# Editing a minibinder against a Klebsiella ead/Ea22-like family protein

Target, the ead/Ea22-like family protein from Klebsiella: AVVSECESYGKETDAELSITEFALRAAGYVDALVEELEKAQQRNAELEAQNEYIRKRYQQLDLLIGKNILVMQAAIIEWQATGDAKNGLAWIYNTLFGPGELPDEAEKDAQAYFDRKYAPLDEELMALHKWFWEQSEAERAAAGIKVEAE

Starting binder: SLEEGKREVKEIVREFAEKYAEKLIEDFPDYADEINEAKDEILDEAFEIIDDIDGMSDDDLYLVAILIILFILLYLDTYVFKLDIYRKVSNQ

This is the structural model for those sequences.
Amino acid sequence: AVVSECESYGKETDAELSITEFALRAAGYVDALVEELEKAQQRNAELEAQNEYIRKRYQQLDLLIGKNILVMQAAIIEWQATGDAKNGLAWIYNTLFGPGELPDEAEKDAQAYFDRKYAPLDEELMALHKWFWEQSEAERAAAGIKVEAE
Amino acid sequence: SLEEGKREVKEIVREFAEKYAEKLIEDFPDYADEINEAKDEILDEAFEIIDDIDGMSDDDLYLVAILIILFILLYLDTYVFKLDIYRKVSNQ
């Protein structure tokens, strides 16, 4: 409105046209930079979501593998206690596919679950389980698999 | 006989793999075809291992069955989770 009224009274100078052209070019440059920033922010958000998804899925897989290892360890214990390998297989079948007791989804420590479930069982087998677990942790540390800072 | 024990162990291994694949498909229905293909592939390998066994008692055959079942469960679990993660990352 104000600009329109000024145009009706006068003429633009060469300096005014130059300043206007510079301002339009600068605005266009700023718009392009904002657009690129928004694209980078969107990509960063997508990457953060992917990382969170991977962490969640890895944790779920780790718990599932731990549960399955505990089931197999329990089956071996049952086999050795009864002298009959078919009892171990039946234990596996009933635990995986029947109404057996499985760790809670919140159960995060397979060793603690195993100790709680089988506390009155063969101490030597429990010691072997702990020894294998400790060797697995030592091998991961020696291979340079990530250890939390500190 | 050894051949009868191998047949029994193969049947046990097959039943476990098929039932476990069904449970994985319940959690990952979008990957049902991939899960069944992986199950069939690992069963073929397991049967080759069982067929190659020589001079083994029935009790030892059932121990082998337990170990093969553990391997199959670990294989299927790992395969499915890797596939799911890969597709999520690739699809953005």

All structures and binding outcomes described here are computed, and none has been measured.

## L73E + I85Q

What happens when two aliphatic binder residues become polar?

Result: Predicted binding is far weaker than that of the starting design, which stays the current lead. There, Leu73 grazes target Asn68, Met72 and Leu96, and Ile85 rests against target Arg57. The variant cannot be placed reliably, but burying polar groups at these sites is plausibly costly.

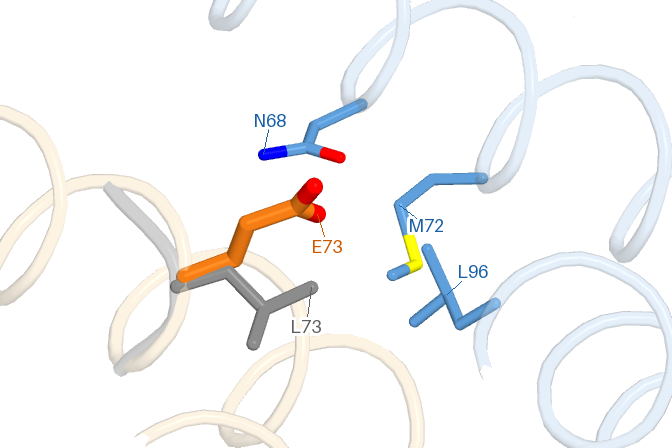
L73E overlaid on the earlier pose near target Asn68, Met72 and Leu96, with the old side chain gray, the new one orange and target residues blue. Each close-up shows one of several predicted models, with close polar atoms joined by dashes; the text follows the consensus of the predictions, so the two can differ.

## Y20M + F81L

Can nonaromatic hydrophobic side chains replace two binder rings?

Result: The pair is predicted to be severely damaging. In the current lead, Tyr20 meets target Phe97, while Phe81 lies against target Arg57, Gln60 and Leu61. The variant has no dependable pose, and neither edit can be singled out.

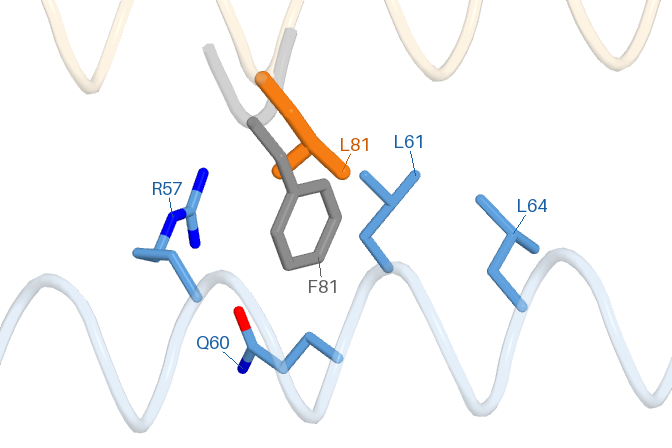
F81L beside target Arg57, Gln60, Leu61 and Leu64.

## L74N + K88Y

How does the binder's third helix respond to a new amide and a new ring?

Result: Predicted binding is stronger, and this variant becomes the current lead. Asn74 keeps the leucine's contact with target Ile65 and adds a hydrogen bond to target Asn68. Tyr88 lies against target Tyr53, as the lysine does, and also reaches target Gln50. The amide pairing, the broader ring surface or both may help.

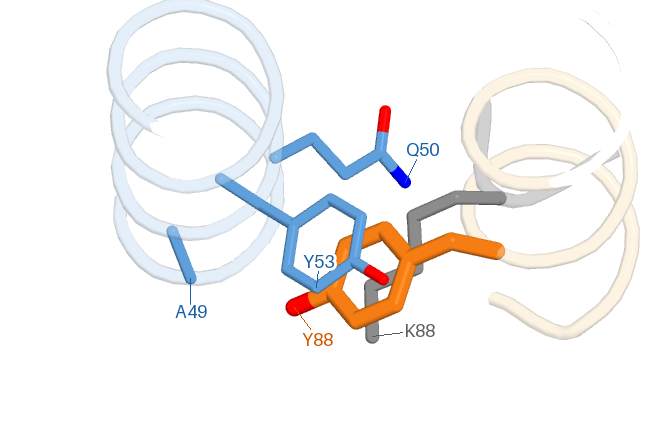
K88Y with target Ala49, Gln50 and Tyr53.

## L73W + I85F

What do aromatic side chains do at binder positions 73 and 85?

Result: The change is computed to be highly unfavorable. In the current lead, Leu73 only brushes the target, while Ile85 nestles against target Ile54, Arg57 and Tyr58. No reliable pose emerges, so crowding by the rings is only a possible explanation.

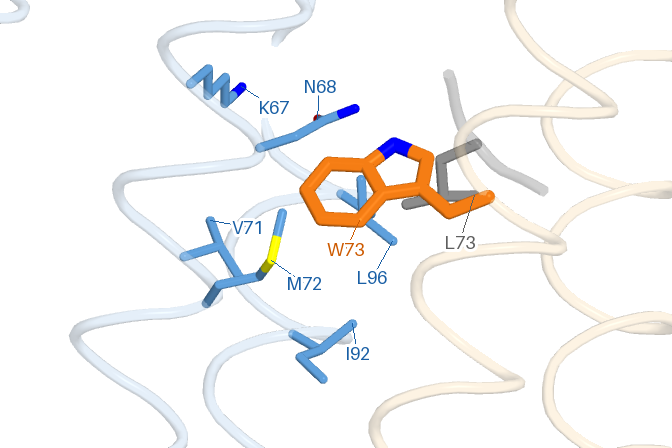
L73W among target Lys67, Asn68, Val71, Met72, Ile92 and Leu96.

## E8Y + Y88R

What follows if the binder gains one tyrosine and trades another for arginine?

Result: Predicted binding is weaker. Glu8 forms a salt bridge with target Lys86, whereas Tyr8 finds no lasting partner. Arg88 keeps target Tyr53 but loses Gln50. Both the missing charge pair and the reduced packing could contribute.

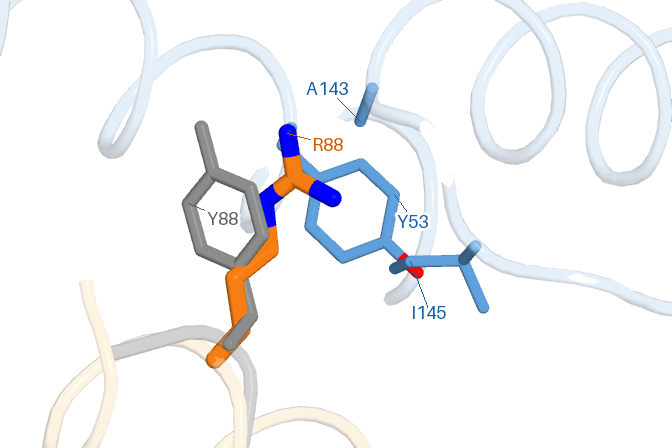
Y88R near target Tyr53, Ala143 and Ile145, with the old binder overlaid on the new pose.

## E15D + F81T

How does the binder fare with two smaller side chains?

Result: The pair is predicted to be advantageous and is carried forward. Where Glu15 leans on target Tyr93, Asp15 hydrogen-bonds to it, perhaps because the shorter acid is better positioned. Thr81 gives up target Gln60 but retains Arg57 and Leu61, suggesting that a ring is dispensable here. Binder Lys23 also no longer sits close to the like-charged target Lys67.

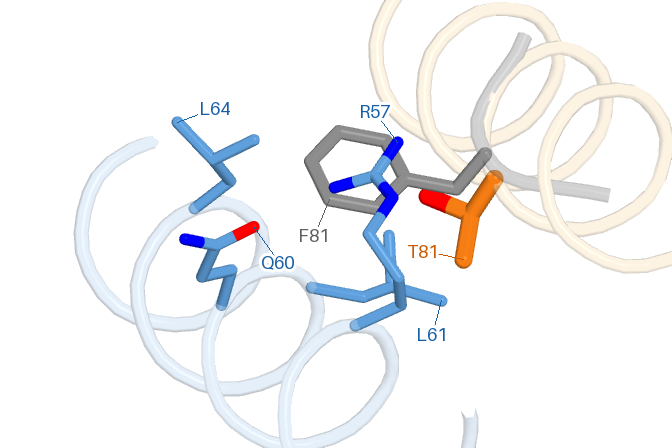
F81T beside target Arg57, Gln60, Leu61 and Leu64.

## D59Q + L70M

Does it matter if a binder acid becomes an amide and a leucine becomes methionine?

Result: Predicted binding is about the same, so the current lead stands. Asp59 only skims target Trp79, while Gln59 contacts target Asp84 and hydrogen-bonds to the backbone of target Ala85. Met70 keeps target Met72 but loses the leucine's contacts with Asn68 and Ile69. Gains and losses may cancel.

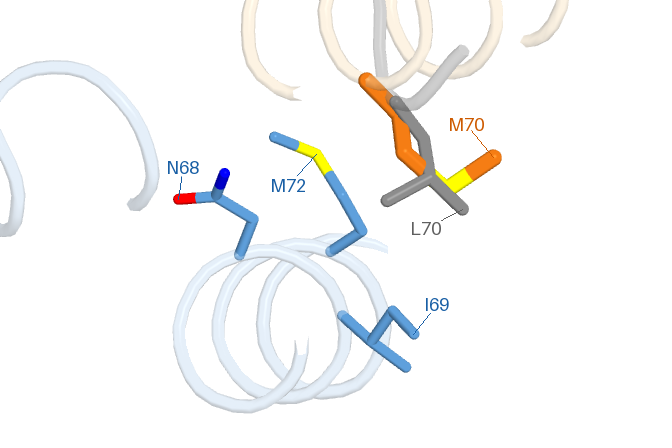
L70M with target Asn68, Ile69 and Met72.

## I69T + K82Q

What is the effect of neutral polar residues at binder positions 69 and 82?

Result: The edits are predicted to be tolerated, with no clear gain, and are not kept. Thr69 loosens the contact that Ile69 makes with target Met72, and Gln82 drops the lysine's faint touch on target Tyr58. Neither contact appears essential.

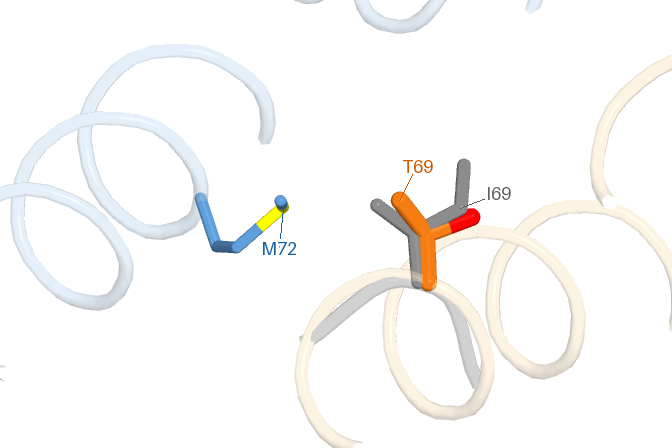
I69T near target Met72, with the old binder overlaid on the new pose.

## L63G + L70F

What if one binder leucine shrinks while another grows?

Result: This combination is computed to be favorable and becomes the current lead. Gly63 largely surrenders the leucine's packing against target Ile76 and Trp79, while Phe70 keeps target Asn68, Ile69 and Met72 as partners. Binder Asp59 gains hydrogen bonds to target Trp79 and the Ala85 backbone, despite nearing the like-charged target Asp84. Removing bulk may let Asp59 approach, and the ring may fill its site better, but the effects are not separated.

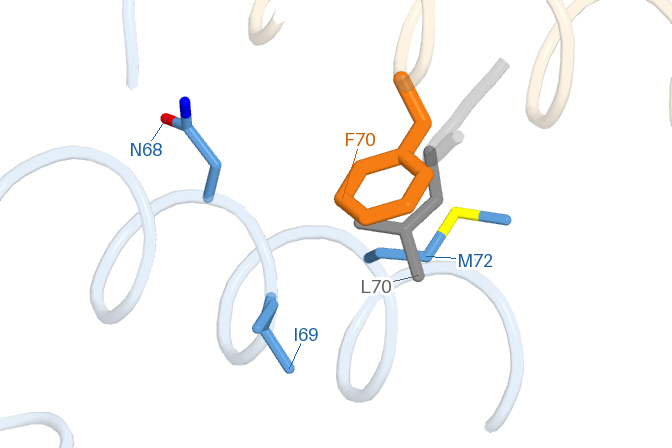
L70F with target Asn68, Ile69 and Met72.

## K19Y + I66L

How do a new tyrosine and a shifted side-chain branch affect the binder?

Result: The pair is predicted to be damaging. Tyr19 loses the lysine's contact with target Phe97. Compared with Ile66, Leu66 keeps target Met72 and Leu89 and gains Trp79, but leaves Ala85, Gly88 and Ile92. Hydrogen bonds from binder Asp15 and Phe16 to target Tyr93 also disappear, suggesting that the first helix shifts.

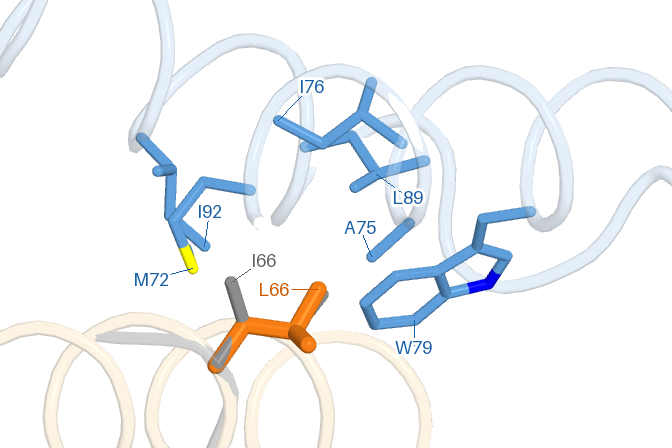
I66L among target Met72, Ala75, Ile76, Trp79, Leu89 and Ile92, with the old binder overlaid on the new pose.

## I69F + L73M

What comes of exchanging two hydrophobic binder residues for others?

Result: Predicted binding hardly changes, and the current lead is retained. Phe69 turns the isoleucine's glancing contacts with target Leu89 and Ile92 into packing and adds Tyr93. Met73 meets target Asn68 and Leu96, just as leucine does. Binder Ile12 loses target Leu89, possibly offsetting the gains.

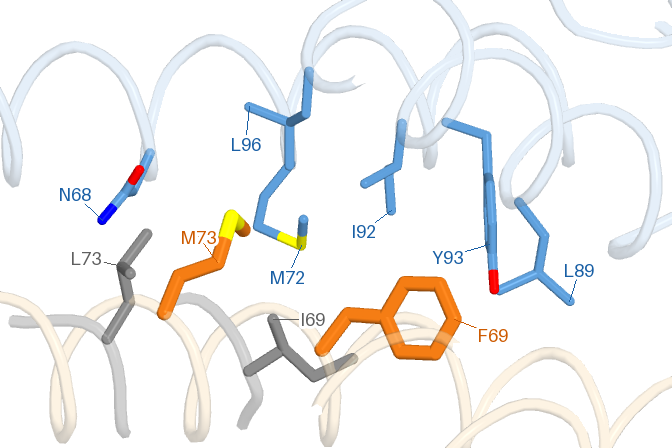
I69F + L73M amid target Asn68, Met72, Leu89, Ile92, Tyr93 and Leu96.

## I69F + Q92N

How does the same phenylalanine fare alongside a shorter amide at the binder's end?

Result: The variant is computed to be roughly neutral and is not adopted. Phe69 again engages target Leu89, Ile92 and Tyr93 while binder Ile12 loses Leu89, hinting at competition for that surface. Asn92 replaces the glutamine's packing against target Gln50 with a backbone hydrogen bond.

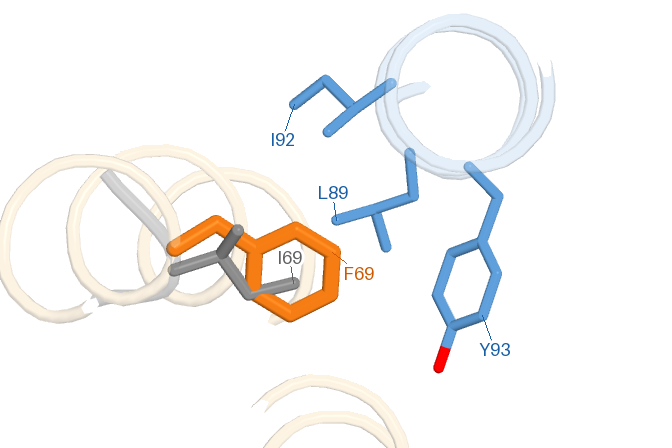
I69F against target Leu89, Ile92 and Tyr93.

## A65R + D77E

What happens when the binder gains an arginine and a longer acid?

Result: Predicted binding is much weaker. In the current lead, Ala65 lies just within reach of target Leu89, and Asp77 hydrogen-bonds to target Asn68. A bulky charge beside leucine or a displaced hydrogen bond could be responsible, but there is no trustworthy pose to check.

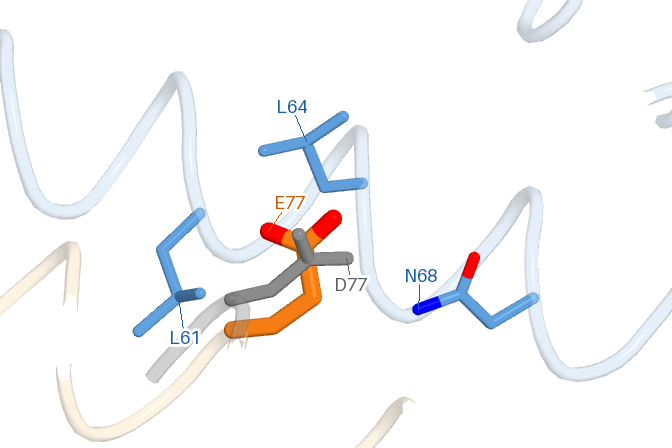
D77E overlaid on the earlier pose near target Leu61, Leu64 and Asn68.

## D27I + T81Y

What does returning a ring to binder position 81 do, together with isoleucine at 27?

Result: Both edits together are predicted to be tolerated, without displacing the current lead. Position 27 has no stable target contact either way. Tyr81 adds target Gln60 and Leu64 to the threonine's partners, Arg57 and Leu61, yet the wider contact brings no evident benefit.

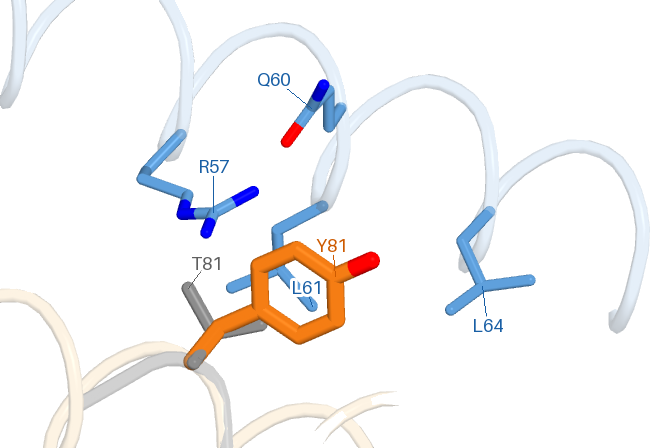
T81Y beside target Arg57, Gln60, Leu61 and Leu64.

## L73H + V89M

Can histidine and methionine stand in for two branched binder residues?

Result: The exchange is computed to be unfavorable. His73 retains the leucine's contacts with target Asn68 and Leu96 and adds a hydrogen bond to Asn68. Met89, like valine, touches target Ile54. These contacts do not explain the decline.

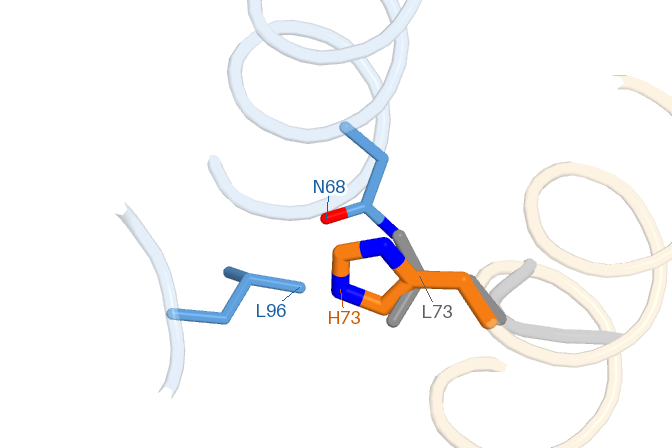
L73H with target Asn68 and Leu96.

## D59W + V89F

How do rings near opposite ends of the binder's third helix perform?

Result: This variant has weaker predicted binding. Trp59 makes no persistent contact, forfeiting the aspartate's hydrogen bonds to target Trp79 and the Ala85 backbone. Phe89 keeps target Ile54 and adds Gln50, which binder Gln92 loses. The missing hydrogen bonds are a plausible cause.

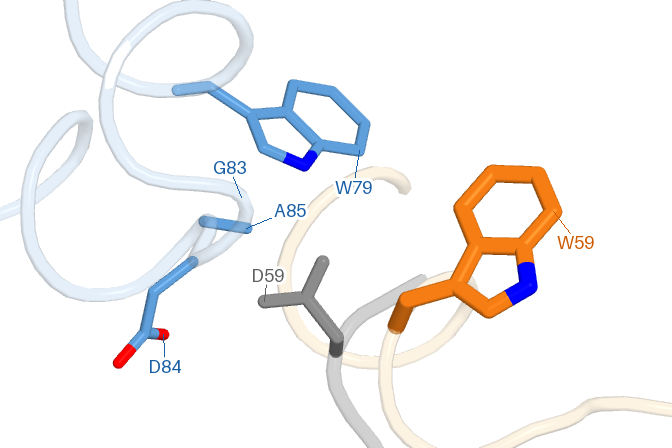
D59W near target Trp79, Gly83, Asp84 and Ala85.

## A65Y + L73F

What about rings closer to the middle of that helix?

Result: They are predicted to be highly damaging. Tyr65 lacks even the alanine's light touch on target Leu89, and Phe73 keeps target Asn68 but loses Leu96. Binder Ile12 and Phe16 also part from target Leu89 and Tyr93, respectively, so the added bulk may push the first helix away.

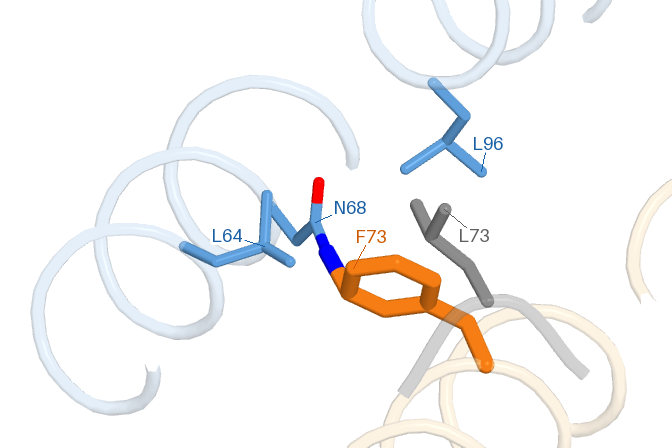
L73F with target Leu64, Asn68 and Leu96.

## F16W + Y62R

What follows when one binder ring grows and another gives way to a charge?

Result: The pair is computed to be strongly unfavorable. In the current lead, Phe16 sits against target Tyr93, Leu96 and Phe97, with a backbone hydrogen bond to Tyr93, and Tyr62 covers target Lys86 and Leu89. The variant's placement is uncertain, but tryptophan may overfill its site, and arginine may repel Lys86.

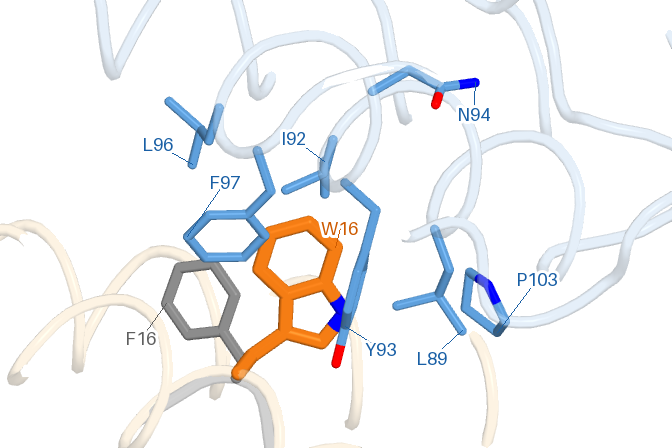
F16W overlaid on the earlier pose among target Leu89, Ile92, Tyr93, Asn94, Leu96, Phe97 and Pro103.

## E15D + L63G + L70F + L74N + F81T + K88Y

The best design overall carries these edits, and its predicted binding is far stronger than the starting binder's, with a confidently modelled interface.

Final binder: SLEEGKREVKEIVRDFAEKYAEKLIEDFPDYADEINEAKDEILDEAFEIIDDIDGMSDDDLYGVAILIIFFILNYLDTYVTKLDIYRYVSNQ

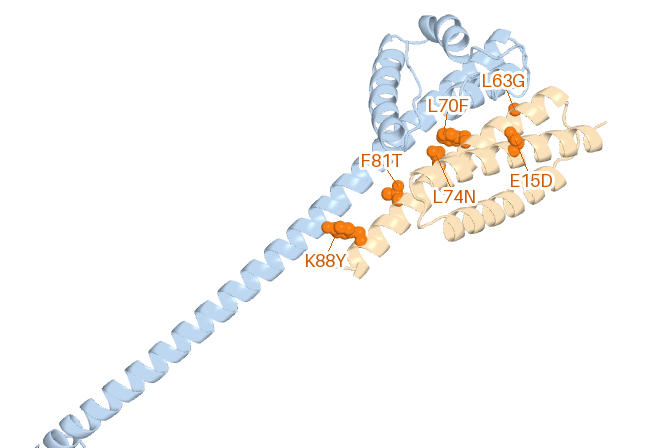
The final complex, with the target pale blue, the binder pale orange and side chains that differ from the start as orange spheres.

## What this target wants from a binder

The predictions favor a largely hydrophobic face built from the binder's first and third helices. Binder Ile12, Phe16, Tyr20, Tyr62 and Ile66 cover the target stretch from Leu89 to Phe97. Binder Phe70 meets target Ile69 and Met72, while binder Ile85, Tyr88 and Val89 cover the region around target Tyr53 and Ile54.

They also favor short polar side chains with specific partners: binder Asp15 with target Tyr93, Asp59 with target Trp79 and Ala85, Asn74 and Asp77 with target Asn68, and Asp84 with target Tyr53 and Arg57. Glycine suits binder position 63 when paired with Phe70, and positions 69 and 81 accept either threonine or a ring.

The predictions argue against bulk at binder position 65 and against polar or aromatic residues at 73 and 85. Leucine or methionine fits at 73, and isoleucine at 85. Because the edits come in pairs, each of these single-position preferences remains an inference.